Student: The target is VacJ from Marinilabiliales, possibly a single domain of it: MLNTINRDALIIIPKQPLLDWVNYIYPEAPVTMESLGKHDHGNVYLIPETDHPDDALNYLRKNMELYFETELFDWCTDDKLWPKPLTWELFERWFDYSIQSVVVDMAKGPIMKDEY

The starting binder is this nanobody: QVQLQESGGGLVQAGGSLRLSCAASGSVSSIKIVGWYRQAPGKEREFVAGINLYRRTKYADSVKGRFTISRDNAKNTVYLQMNSLKPEDTAVYYCAVNMGSKLWYYIGLVSVMDYWGQGTQVTVSS

Backbone model:
């Protein structure tokens, strides 16, 4: 029927400072918060399930560089153009985030991890 | 590093069809976006069609309804089915890939693509 999974969902959404950086790199086609679209403006990461909300935030803080780099790479594959250093303070200025502990798989069949 | 090889080009009469293939090798798991571009003699390289990892597609206005982009993940191959070909479709066709999923917003810009194939000639005679 309803199938919860043993993962939390980490949602990361760009804020204006990230878009300012992207628009500096690609000035010929600027993007705005509005142009990102209403339904697909952030990434969802399945992260290990935690027992408490504090543990989920600690997980994110501990692994922040991985998620920051993943977000930057989505927009620019040349890491010479990335901001440095990647700090928690910078992460919080550039992104909103949310961690959800109840994730329900409404699809039939197993979750597949595709390689492209 | 990713290597791309186009195939399927050739000479065809107007109204005919061709299917181009773009086979990828190397670090293929990193590819997020695939595009087809073309360059006629004396002209700038221009966007034709693109597909992302969610199977969303985009087409240049000049090919909408005639061309279809698709992919076969098992073969790491992207196809461009070209129907109702016209002499103005004559060009060298290139595939190109991008590793950043958000660069989908920029797929019409040649300058943002990470890796390119060597091209395959398509010639449409009247």

How does it sit on the target?

Tutor: Mostly through CDR3, with residues numbered sequentially along each chain. The binder's Ser101 and Lys102 hydrogen-bond to the target's Asp74, while its Leu103, Tyr105 and Tyr106 gather around the target's Trp75. Off to one side, its Ser29, Leu53 and Asn73 meet the target's Tyr116. All structures and binding effects here are predictions from modelled interfaces, not measurements.

Student: What does replacing the binder's lysine 102 with arginine do? The lysine lies against the target's Asp74 and Trp75, bonds to Asn43, and pairs backbones with Asp74.

Tutor: Predicted affinity is about the same, so the parent, our best design so far, stays. Arginine keeps the packing and backbone bond but trades Asn43 for the target's His41 backbone. The binder's Leu53 contact and Tyr105 hydrogen bond drop out. Either long, positive side chain seems acceptable here.

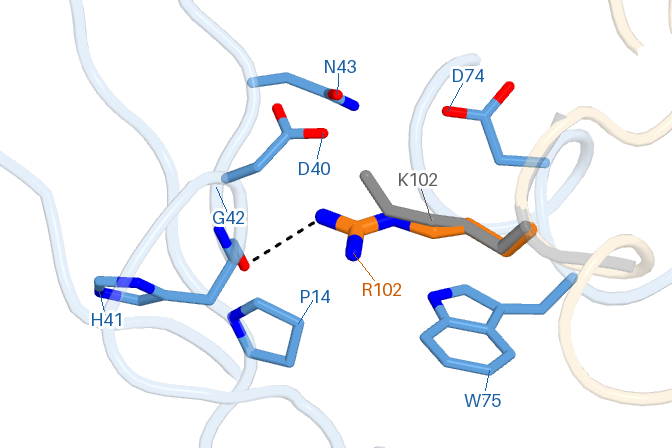
Lysine 102 to arginine, with the old side chain gray, the new one orange, and target residues including Asn43, Asp74 and Trp75 blue. Only one of the repeated predictions is pictured each time, with dashes for its possible hydrogen bonds; a bond that most other predictions lack is treated as absent in the text.

Student: And tyrosine 105 to alanine? The tyrosine rests on the target's Leu36 and Trp75 and bonds to the Leu36 backbone.

Tutor: Predicted affinity is far lower, and the mutant has no reliable placement. A methyl group probably cannot fill the space the ring occupies between those hydrophobic residues, and it offers no hydrogen bond.

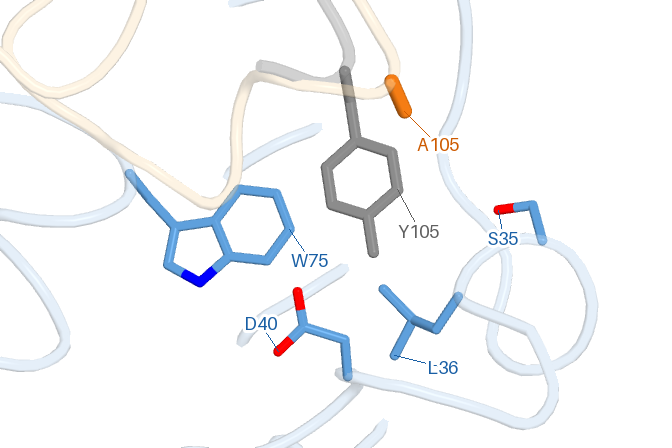
Tyrosine 105 to alanine, beside the target's Leu36, Asp40 and Trp75.

Student: Isoleucine 31, in CDR1, has no consistent contact with the target. What about isoleucine 31 to valine?

Tutor: Predicted affinity hardly moves, and the parent stays. Valine makes no lasting contact either, so the missing carbon appears dispensable.

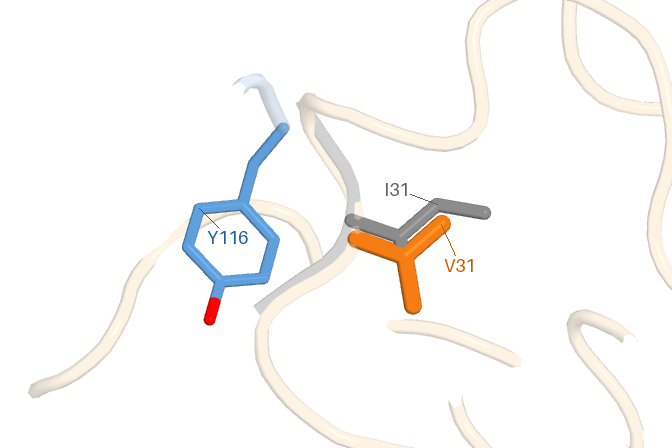
Isoleucine 31 to valine, with the target's Tyr116.

Student: And isoleucine 31 to leucine, at that same spot?

Tutor: That mutant has lower predicted affinity and an uncertain pose. Target contacts don't explain it. Isoleucine and valine both branch next to the backbone, unlike leucine, so that shape may help support the binder's loop.

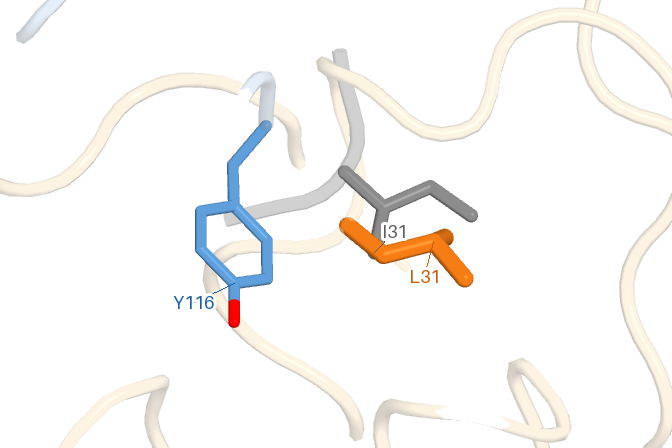
Isoleucine 31 to leucine, with the target's Tyr116.

Student: What about serine 30 to methionine together with glycine 100 to lysine? The CDR1 serine grazes the target's Tyr116, and the CDR3 glycine brushes its Phe73, Asp74 and Thr77.

Tutor: The pair gives far lower predicted affinity, with no dependable binding arrangement. Lysine might crowd a spot where glycine fits closely, but the effects of the two replacements cannot be separated.

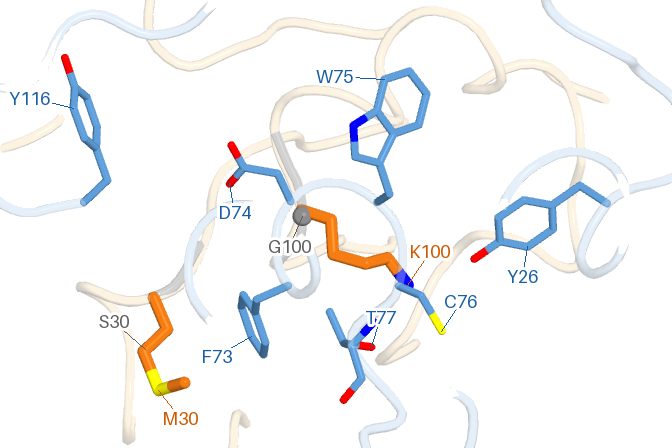
Serine 30 to methionine and glycine 100 to lysine, overlaid on the parent's pose near the target's Phe73, Asp74, Thr77 and Tyr116.

Student: How does tyrosine 54 to lysine fare? That CDR2 tyrosine doesn't regularly touch the target.

Tutor: Predicted affinity is higher, and this mutant becomes the parent. Lysine also stays clear of the target, and the binder's neighbouring Leu53 leaves the target's Tyr116, so contacts don't account for the gain. A positive charge might suit this acidic target from a distance.

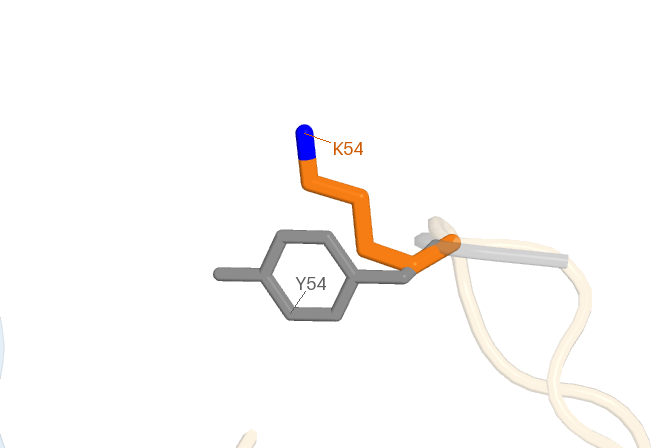
Tyrosine 54 to lysine, with no target residue near enough to show.

Student: What happens with tyrosine 106 to leucine? Its ring lies across the target's Val22, Tyr26, Ala29, Val31 and Trp75.

Tutor: It has higher predicted affinity, so Leu106 joins Lys54 in the parent. Leucine touches only Tyr26, Ala29 and Val31 of that patch, while the binder's Tyr105 gains a hydrogen bond to the target's Asp40 backbone. A smaller nonpolar side chain may let the loop settle better, even though it touches less.

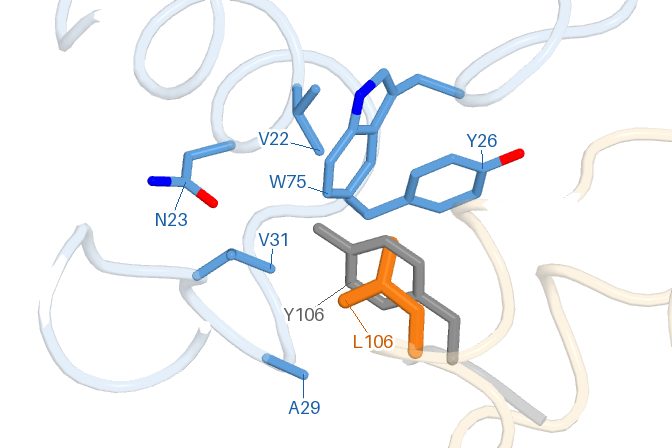
Tyrosine 106 to leucine, among the target's Val22, Tyr26, Ala29, Val31 and Trp75.

Student: And glycine 100 to aspartate, where the binder skims the target's Phe73, Asp74 and Thr77?

Tutor: Predicted affinity is far lower, and no convincing pose emerges. Repulsion from Asp74 could contribute. But the mutant carrying lysine here also fares badly, so lack of room, or a backbone bend that needs glycine, would better fit both.

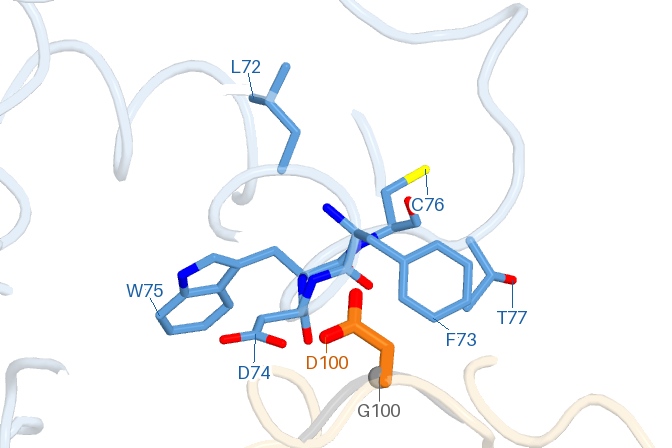
Glycine 100 to aspartate, superimposed on the parent's pose beside the target's Phe73, Asp74 and Thr77.

Student: What of asparagine 98 to threonine with valine 110 to proline? Both are in CDR3, where the asparagine just reaches the target's Thr77 and the valine has no stable contact.

Tutor: Together they give higher predicted affinity, and both enter the parent. Their own contacts are unchanged. However, the binder's Lys102 gains a salt bridge to the target's Asp74, and its Leu106 now reaches Val22 and Trp75. Proline and threonine both restrict the backbone and may hold the loop in a better shape, though neither can be credited alone.

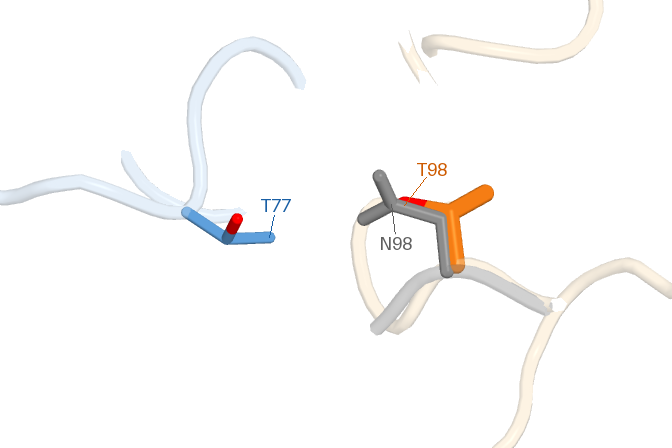
Asparagine 98 to threonine, beside the target's Thr77.

Student: How about lysine 102 to aspartate with tyrosine 105 to phenylalanine? The lysine engages the target's Asn43, Asp74 and Trp75. The tyrosine lies on Leu36 and Trp75 and bonds to the Asp40 backbone.

Tutor: This mutant's predicted affinity is far lower, and its position on the target is unresolved. Aspartate puts a negative charge where a salt bridge to Asp74 needs a positive one, and phenylalanine lacks the hydrogen-bonding hydroxyl. Either or both could be responsible.

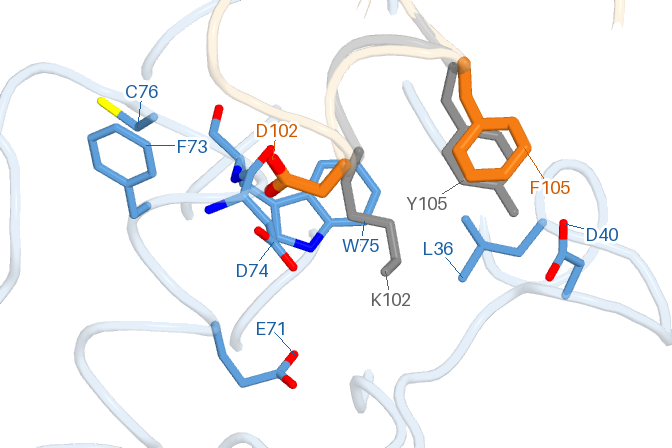
Lysine 102 to aspartate and tyrosine 105 to phenylalanine, laid onto the parent's pose near the target's Leu36, Asp40, Asp74 and Trp75.

Student: Serine 101 bonds to the target's Asp74 through both backbone and side chain. What does serine 101 to alanine do?

Tutor: It leaves predicted affinity about level, and the parent stays. The backbone bond survives, while the hydroxyl's bond and the binder's Lys102 salt bridge go. Those side-chain links apparently add little, perhaps because water can replace them.

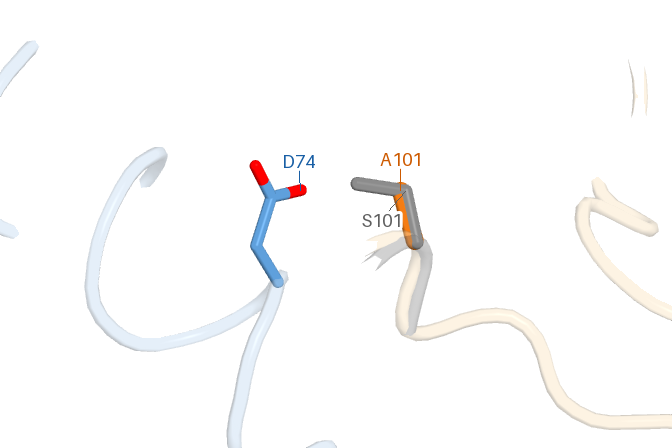
Serine 101 to alanine, next to the target's Asp74.

Student: And leucine 106 to arginine? The leucine nestles against the target's Val22, Tyr26, Ala29, Val31 and Trp75.

Tutor: Lower predicted affinity results, so leucine stays. Arginine keeps most of the patch and bonds to the target's Asn23 and Ala29 backbone. It loses Trp75, though, and the binder's Tyr105 loses its bond to Asp40. The new bonds probably don't repay the cost of putting a long, charged group on a hydrophobic surface.

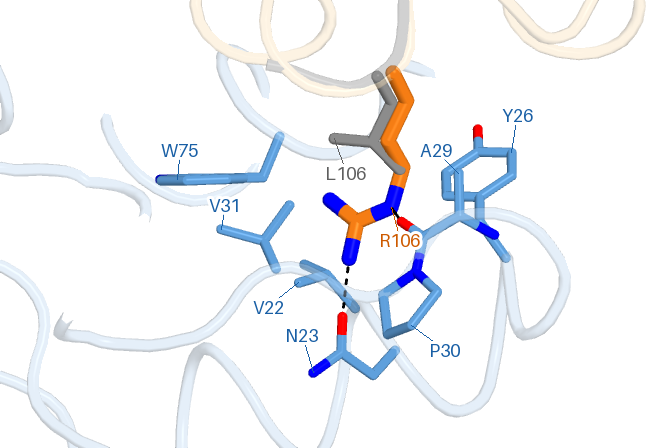
Leucine 106 to arginine, among the target's Val22, Asn23, Tyr26, Ala29, Val31 and Trp75.

Student: What about valine 112 to leucine, where CDR3 leans on the target's Tyr26?

Tutor: Predicted affinity is lower than the parent's. Leucine still touches Tyr26, so the contacts offer no clear explanation. The more compact valine may fit that ring or its own loop better.

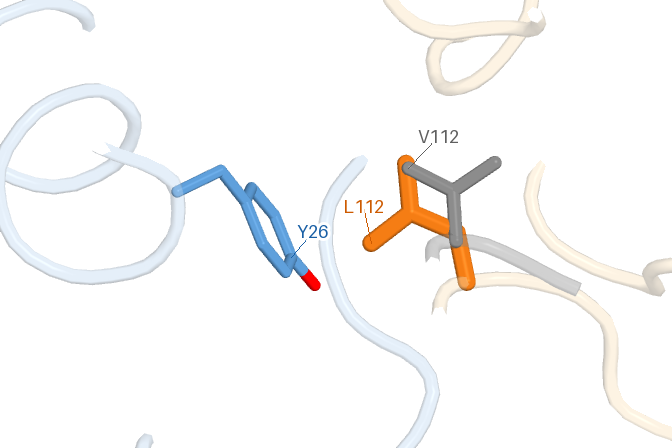
Valine 112 to leucine, against the target's Tyr26.

Student: And threonine 98 back to asparagine, with tyrosine 105 to arginine? The threonine grazes the target's Thr77, and the tyrosine contacts Leu36, Trp75 and the Asp40 backbone.

Tutor: For this pair, predicted affinity is far lower. Asparagine still grazes Thr77. Arginine lies on Leu36 and Trp75 and bonds to the Leu36 and Asp40 backbones, yet the binder's Leu106 loses the target's Val22, Val31 and Trp75. The loop seems to sit less well on the hydrophobic patch, through either replacement or both.

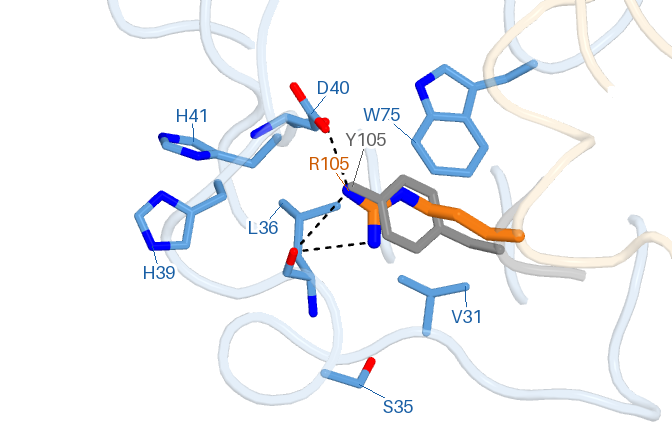
Tyrosine 105 to arginine, near the target's Leu36, Asp40 and Trp75.

Student: What does serine 101 to tyrosine do to those bonds with the target's Asp74?

Tutor: Predicted affinity is essentially unchanged, and serine stays. As with alanine, the backbone bond remains while the side-chain bond and the binder's Lys102 salt bridge disappear. Tolerance of both small and large residues suggests that the backbone does the work here.

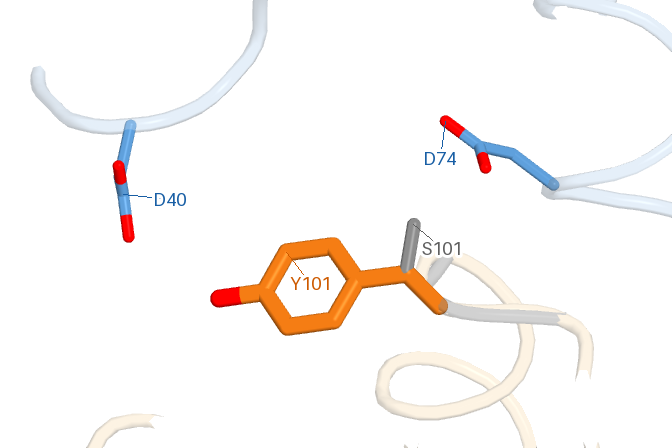
Serine 101 to tyrosine, with the target's Asp40 and Asp74.

Student: Which design is best overall?

Tutor: The one with tyrosine 54 to lysine, asparagine 98 to threonine, tyrosine 106 to leucine and valine 110 to proline. Its predicted affinity is far higher than the starting design's. Its confidently modelled interface also includes a salt bridge from the binder's Arg56 to the target's Asp40.

Its sequence is: QVQLQESGGGLVQAGGSLRLSCAASGSVSSIKIVGWYRQAPGKEREFVAGINLKRRTKYADSVKGRFTISRDNAKNTVYLQMNSLKPEDTAVYYCAVTMGSKLWYLIGLPSVMDYWGQGTQVTVSS

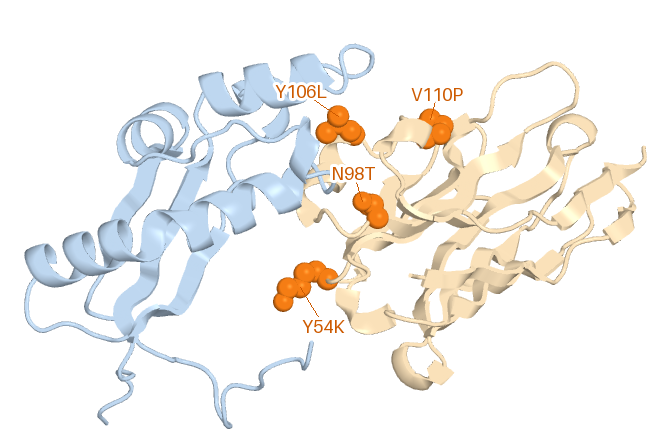
The whole final complex, with the target pale blue, the binder pale orange and the changed side chains as orange spheres.

Student: So what does this target want from a binder?

Tutor: The predictions favor a CDR3 that pairs its backbone with the target's Asp74 and covers the hydrophobic surface around Trp75 and Tyr26. On the binder, that means tyrosine at 105, leucine at 106, valine at 112 and a long, positive side chain at 102, while 101 tolerates very different sizes. They also favor glycine at 100, isoleucine or valine at 31, lysine at 54, and Thr98 with Pro110 as a pair.

They argue against alanine at 105, arginine at 106, leucine at 31 or 112, and aspartate at 100. Lysine at 100, aspartate at 102, and phenylalanine or arginine at 105 are suspect too, though each appears only alongside another replacement. Overall, a close fit to the hydrophobic patch seems to matter more than extra hydrogen bonds.